The target is a cold shock domain-containing protein from an Acidimicrobiales bacterium, and the sequence here may be just one domain of it. The site is a face of beta strands and the loops around it, with a mix of aliphatic, aromatic and acidic side chains.

Target sequence: MAGGTGRVEVWHPDEGWGVIVADGAPGPIWAHLSVIEGSSYRPLDVDDLVDVEWEPASQDDFDLRATWVRPTTPRPEERAP

Starting nanobody (VHH): QVQLQESGGGLVQAGGSLRLSCAASERTDSILFVGWFRQGPGKEREFAAAILWRSGSTYYADSVKGRFTISRDNDKNTVYLQMNSLKPDDTAVYYCAAGEISRGALLRTTRGYSYWGQGTQVTVSS

Computed backbone of the complex, before any changes:
């Protein structure tokens, strides 16, 4: 199991996934919204800082999938549901 | 809509160096990464190197690691491939490619790239 700090490179809100670049990762990390801790209404945005854990997604060690993501960028105040 | 133009190919002796350039016709927010692929005689197009457009993080095939360096010039929409310690096995047509927002981070396969240059020939003589 591998983990580190990272930053969101791109996020596709309509499809619910994006790419994270993380310290110590041998490649970029594909992340699905389902692995984001605590967020159901505000998915990640580009340049958000995160803690991330990842695993190889296939036999290719450079095809990485996030297993857990915790946003660490301070969010705008949220007042709706 | 993005057009890519490679330059810098040519004939070089083994042990020599070349620098390839890839100029993009425009900068767009949809481009995620730029990569170099190469195709030797009778072979399929294979990954050589890639750079992420925003962060500048770089990735290399094992066969070129330590000898090739990918970089970019933020002001010129240009990506470079510095190729050192060239070997005859490096002889190939080198293609620049750009990948858009797509599923997954498939920078190591041709399927991750939407725009392709026409290629530039690199020939390394023994």
């Amino acid at each position: 199991m591998a983990g580190g700090t990272g930053r969101v490179e791109v996020w596709h809100p309509d499809e619910g996934w994006g790419v994270i670049v993380a310290d110590g990762a041998p490649g970029p990390i594909w992340a699905h919204l389902s692995v984001i801790e605590g967020s159901s209404y505000r998915p990640l945005d580009v340049d958000d800082l995160v803690d991330v854990e990842w695993e190889p997604a296939s036999q290719d060690d450079f095809d990485l999938r996030a297993t857990w993501v915790r946003p660490t960028t301070p969010r705008p105040e949220e007042r709706a549901p | 809509q993005v057009q890519l133009q490679e330059s810098g190919g040519g004939l070089v002796q083994a042990g020599g160096s070349l620098r390839l350039s890839c100029a993009a016709s425009e900068r767009t927010d949809s481009i995620l990464f730029v990569g170099w692929f190469r195709q030797g005689p009778g072979k399929e197009r294979e990954f050589a190197a890639a750079i992420l457009w925003r962060s500048g993080s770089t990735y290399y095939a094992d066969s070129v690691k330590g000898r090739f360096t990918i970089s970019r010039d933020n002001d010129k929409n240009t990506v470079y491939l510095q190729m050192n310690s060239l070997k005859p096995d490096d002889t190939a047509v080198y293609y620049c490619a750009a990948g858009e927002i797509s599923r997954g981070a498939l920078l190591r396969t041709t399927r991750g790239y939407s725009y392709w240059g026409q290629g530039t020939q690199v020939t390394v003589s023994s």

Nothing here comes from an experiment: the structures and all effects on binding are computed. Numbering runs sequentially along each chain, not by an antibody scheme. Each step makes one or more swaps in the template, meaning the best nanobody so far, and is compared with it. The first template is the starting design, which the model cannot place confidently on the target.

## Step 1: Positions 32, 54, 104 and 105

Swapping Leu32 to Phe, Arg54 to Met, Gly104 to Ser and Ala105 to Asp is predicted to impair binding. The changes span all three CDRs, but neither version docks reliably, so there are no contacts to explain the drop.

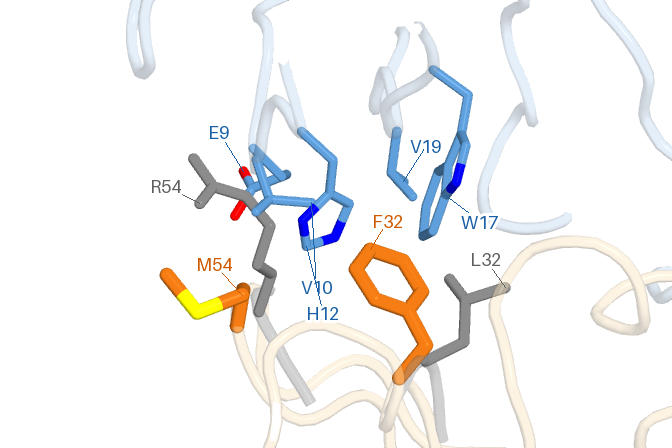
Arg54 to Met and Leu32 to Phe, with the old binder laid onto the new pose, showing old side chains in gray, new ones in orange and target Glu9, Val10 and Trp17 in blue. Here and below, any dashes link polar atoms that lie close in one sampled model; the description keeps to bonds found in a majority of the models.

## Step 2: Positions 54, 57 and 102

With Arg54 to Asn, Ser57 to Ala and Ser102 to Arg, the design scores above the start and becomes the template. A defined pose now appears. In CDR2, Asn54 lies against target Glu9 and forms hydrogen bonds involving the backbone, while Ala57 rests on target Val21. Arg102 in CDR3 only grazes target Trp17.

A short polar side chain may let CDR2 approach the strand closely, and a methyl group suits a valine surface, though no swap can be credited separately.

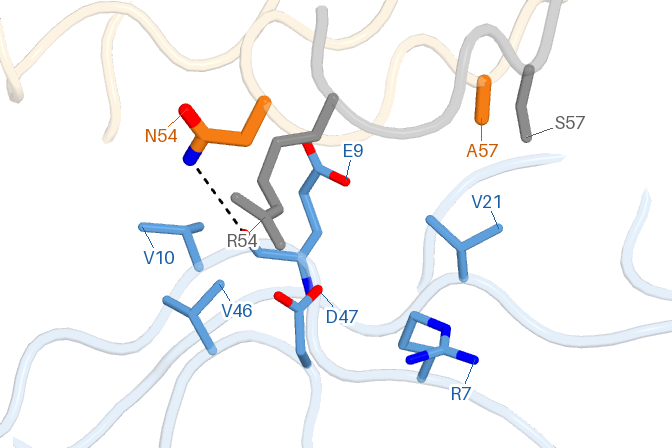
Arg54 to Asn and Ser57 to Ala, with target Glu9, Val21 and Asp47.

## Step 3: Position 55

Ser55 to Thr in CDR2 scores level with the template and is not kept. Both residues hydrogen bond to target Glu9, through backbone and side chain. Threonine adds packing against target Arg7 and Glu9 to no evident benefit, suggesting that the shared hydroxyl matters more than the extra methyl.

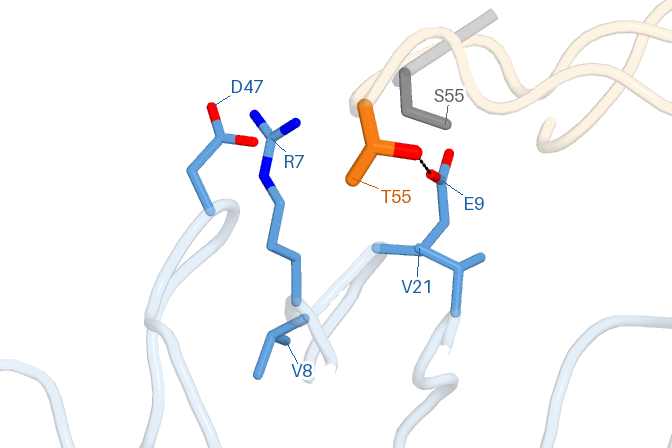
Ser55 to Thr beside target Arg7 and Glu9.

## Step 4: Positions 52, 54, 101 and 107

Leu52 to Phe, Asn54 to Ser, Ile101 to Pro and Leu107 to Ile together leave predicted binding about the same. Phe52 adds target Val21 to its packing. Ser54 keeps a backbone hydrogen bond to target Glu9 and also bonds to target Asp47. Pro101 trades packing on target Trp17 for a backbone hydrogen bond to target His12, and Ile107 stays on target Pro28.

Elsewhere, binder Arg102 gains a salt bridge to target Asp14, while binder Tyr59 and Arg108 leave target Pro28 and Phe62, respectively. Gains and losses may cancel, and the template stands.

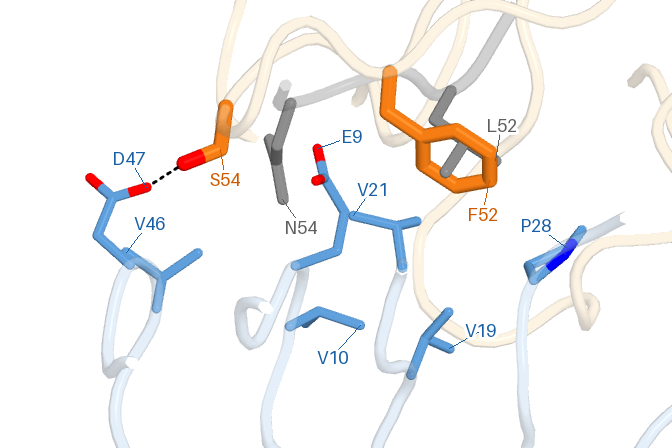
Leu52 to Phe and Asn54 to Ser, with target Glu9, Val21, Pro28 and Asp47.

## Step 5: Positions 53, 57, 59 and 101

The variant with Trp53 to Asn, Ala57 to Val, Tyr59 to Ser and Ile101 to Met underperforms in silico. Its pose becomes uncertain. In the template, Tyr59 covers the target's Pro26, Gly27 and Pro28 loop, Ala57 and Ile101 supply nonpolar packing, and Trp53 hardly participates. Losing the tyrosine ring is one plausible cause among several.

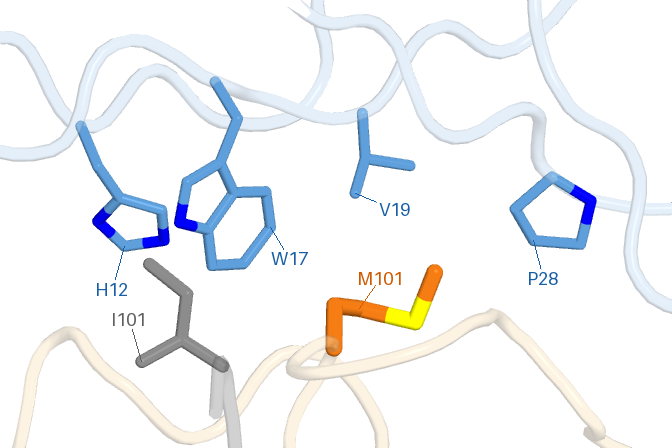
Ile101 to Met near target His12, Trp17 and Val19.

## Step 6: Position 106

Changing Leu106 to Arg in CDR3 makes no appreciable difference to expected affinity. Leucine simply leans on target Asp63. Arginine forms a salt bridge with it and hydrogen bonds to the backbone of target Asp60 and Phe62, while binder Arg108 loses its contact with that phenylalanine. A cation suits this acidic loop, but the cost of stripping water from the charges may offset the gain. Leu106 stays.

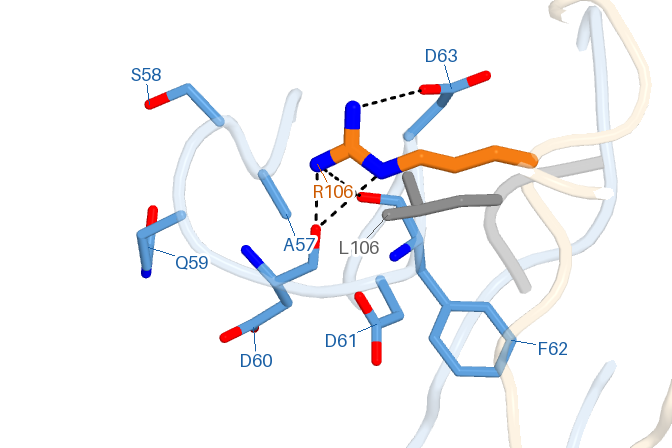
Leu106 to Arg with target Asp60, Phe62 and Asp63.

## Step 7: Positions 29, 59 and 107

After Asp29 to Ser, Tyr59 to Asn and Leu107 to Met, the nanobody is much less likely to bind, by the model. No dependable pose remains. Asp29 in CDR1 only brushes target His12 in the template, whereas Tyr59 and Leu107 both press on target Pro28, so disruption at that loop seems the likelier explanation.

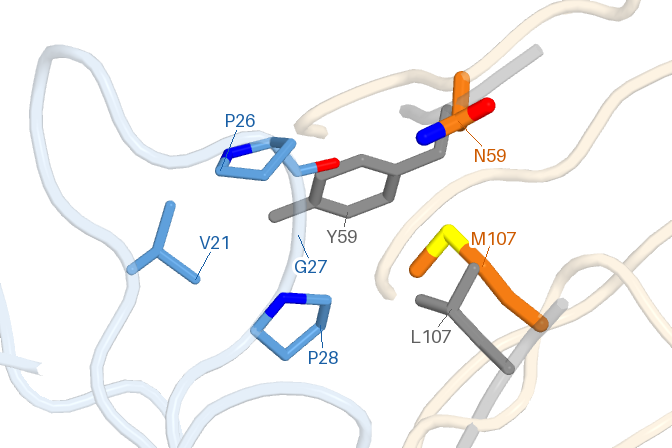
Tyr59 to Asn and Leu107 to Met, with target Pro26, Gly27 and Pro28.

## Step 8: Positions 29, 52 and 108

Combining Asp29 to Thr, Leu52 to His and Arg108 to Lys is expected to reduce affinity. In the template, Leu52 sits against target Glu9 and Pro28, and Arg108 hydrogen bonds to the backbone of target Pro26 while touching target Phe62. Histidine is more polar than leucine, and lysine lacks arginine's flat guanidinium group. Either could matter, but the variant cannot be placed well enough to tell.

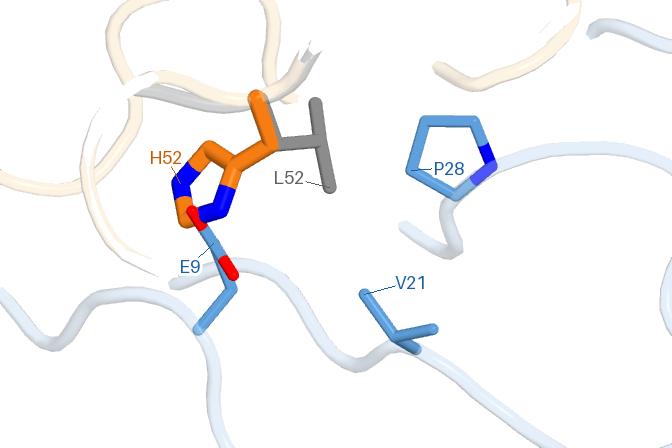
Leu52 to His, laid onto the earlier design's pose, with target Glu9, Val21 and Pro28.

## Step 9: Position 59

Tyr59 to Asn on its own scores far below the template. This CDR2 swap is enough to unsettle the pose, and it could account for step 7. The target's Pro26, Gly27 and Pro28 offer proline rings and exposed backbone, a good surface for an aromatic face. A small amide probably cannot cover it.

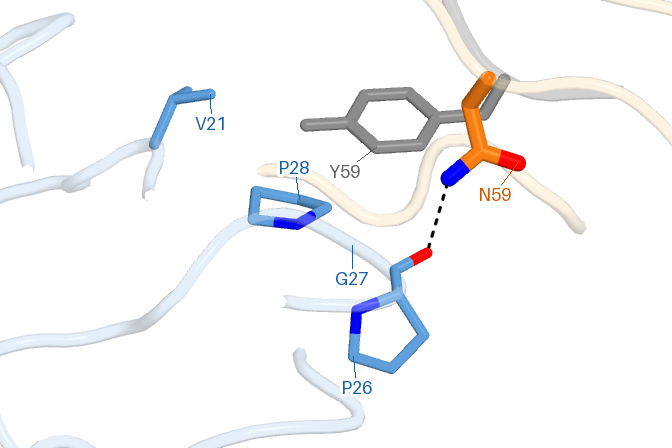
Tyr59 to Asn beside target Val21, Pro26, Gly27 and Pro28.

## Step 10: Positions 32, 52, 55 and 101

Leu32 to Lys, Leu52 to Arg, Ser55 to Asn and Ile101 to Leu are together predicted to impair binding severely. The model no longer finds a convincing arrangement. Charges replace leucines that pack on target Val10 and Pro28, and the hydroxyl facing target Glu9 is gone. Adding positive charge near a glutamate apparently does not make up for the disruption.

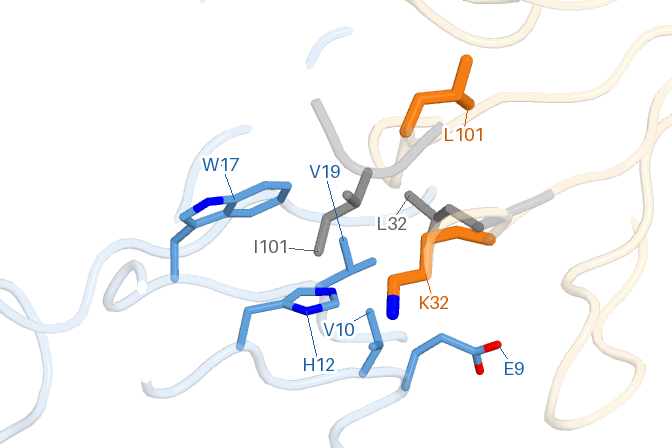
Ile101 to Leu and Leu32 to Lys, laid onto the earlier design's pose, with target Glu9, Val10 and Trp17.

## Step 11: Position 32

Leu32 to Thr in CDR1 outperforms the template in silico and is carried forward. Leucine packs against target Val10, whereas the smaller, more polar threonine only skims target Glu9. The contacts do not explain this gain.

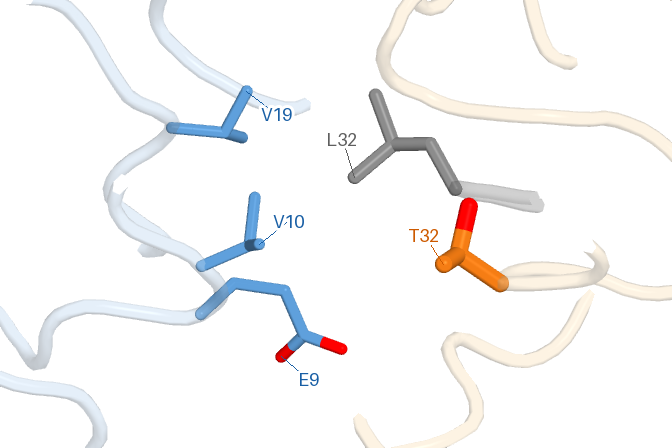
Leu32 to Thr near target Glu9, Val10 and Val19.

## Step 12: Position 107

Leu107 to Ile in CDR3 is expected to reduce affinity, so leucine stays. Both isomers contact target Pro28, and binder Thr32 even picks up packing on target Val10. Branching closer to the backbone may be awkward in this particular pose, but the contacts show no clear cause.

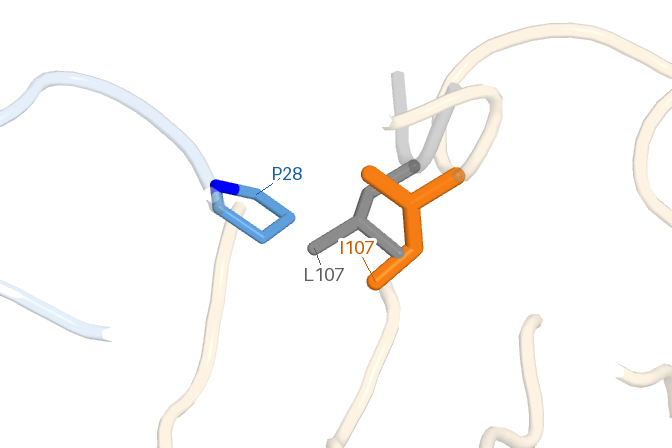
Leu107 to Ile beside target Pro28.

## Step 13: Positions 54, 59, 103 and 107

Asn54 to His, Tyr59 to His, Arg103 to Leu and Leu107 to Pro give a design that scores far below the template. It has no trustworthy pose. The swaps replace the amide of Asn54, a residue bonded to target Glu9 and Asp47, and shrink the ring on the target's proline loop. Proline also constrains CDR3 where it meets target Pro28. Arg103 has little contact to lose, but the blame cannot be divided.

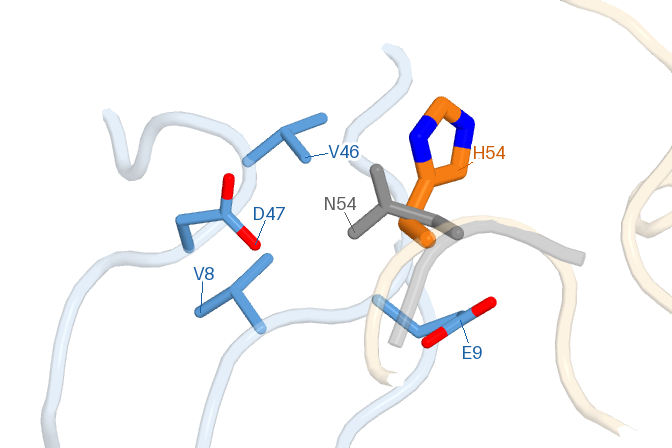
Asn54 to His with target Glu9 and Asp47.

## Step 14: Positions 32, 52, 107 and 109

Thr32 to Leu, Leu52 to Phe, Leu107 to Ile and Thr109 to Ile are together predicted to improve binding, making this the template. The pose shifts. Leu32 returns to target Val10, and Phe52 spans target Glu9 and Pro28. Residue 107 moves from target Pro28 to target Trp17 and Val19. Ile109 packs on target Pro28 and Phe62, where threonine has no lasting contact.

Binder Phe47 and Tyr59 also reach target Phe62, while the losses include a salt bridge from binder Arg102 to target Glu15. Better hydrophobic coverage plausibly explains the gain. Context clearly counts, since Leu32 and Ile107 are each the poorer choice when compared singly in steps 11 and 12.

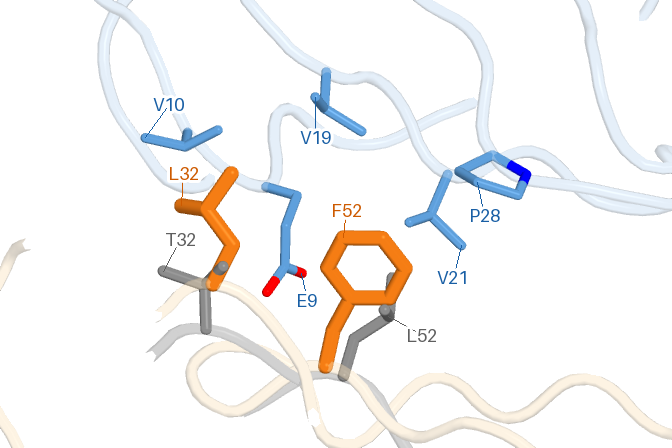
Leu52 to Phe and Thr32 to Leu, with target Glu9, Val10 and Pro28.

## Step 15: Positions 57, 101 and 108

With Ala57 to Tyr, Ile101 to Val and Arg108 to Lys, the design is less likely to bind, by the model. Tyr57 keeps target Val21, reaches target Ala22 and hydrogen bonds to target Asp23. The shorter Val101 holds target His12 but loses target Trp17, and binder position 108 remains marginal. The lost tryptophan packing or the added bulk in CDR2 may outweigh the new contacts.

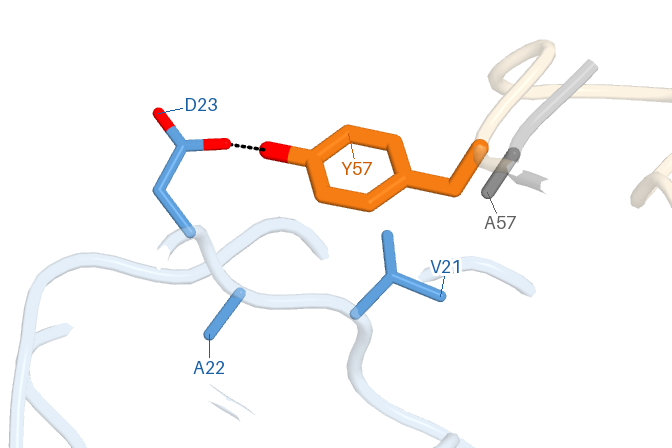
Ala57 to Tyr with target Val21, Ala22 and Asp23.

## Step 16: Positions 55, 59 and 109

The combination of Ser55 to Asn, Tyr59 to Gln and Ile109 to Thr underperforms badly in silico. Confidence in the pose is lost. The swaps remove the hydroxyl at target Glu9 and replace both Tyr59 and Ile109, which cover target Pro28 and Phe62, with more polar residues. Step 9 makes the tyrosine a strong suspect.

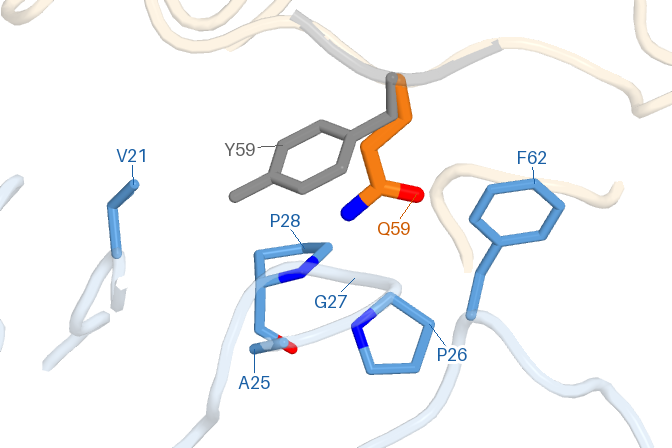
Tyr59 to Gln, laid onto the earlier design's pose, with target Pro26, Gly27, Pro28 and Phe62.

## The best design and what the target wants

The best design comes from step 14: QVQLQESGGGLVQAGGSLRLSCAASERTDSILFVGWFRQGPGKEREFAAAIFWNSGATYYADSVKGRFTISRDNDKNTVYLQMNSLKPDDTAVYYCAAGEIRRGALIRITRGYSYWGQGTQVTVSS

Relative to the start, it carries Leu52 to Phe, Arg54 to Asn, Ser57 to Ala, Ser102 to Arg, Leu107 to Ile and Thr109 to Ile. It scores far above the start, and its predicted interface is moderately confident.

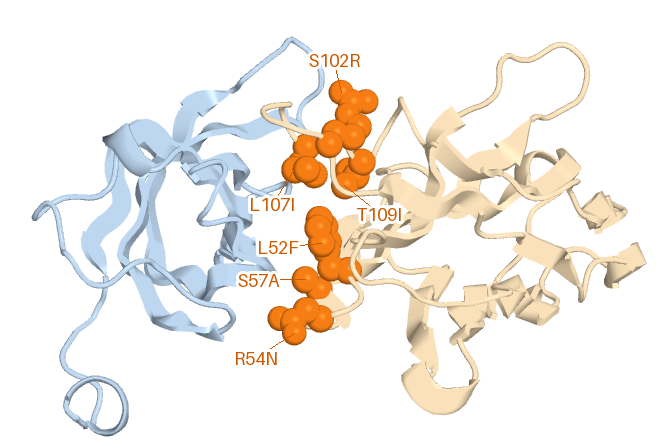
The final complex, with the target in pale blue, the binder in pale orange and side chains that differ from the start as orange spheres.

Most clearly, the predictions favor tyrosine at binder position 59, lying over the target's Pro26 to Pro28 loop. They also favor small hydrogen bonding residues facing target Glu9: Asn or perhaps Ser at 54, and Ser or Thr at 55.

Around these, the favored design is largely nonpolar, though the evidence comes mostly from grouped swaps. Binder Phe52 and Ile109 cover target Pro28, Ala57 meets target Val21, Ile101 and Ile107 share target Trp17, and Leu106 rests on target Trp30. Framework Phe47 helps cover target Phe62. Charge pairing comes at the acidic loop, where binder Arg111 forms salt bridges with target Asp60 and Asp63 and binder Thr110 adds a hydrogen bond.

The predictions argue against a smaller polar residue at binder position 59 and, more tentatively, against charges at 32 and 52, Asn at 55, and bulk at 54 or 57. Extra contacts alone do not reliably raise predicted affinity, and a swap is worth reassessing whenever the pose moves.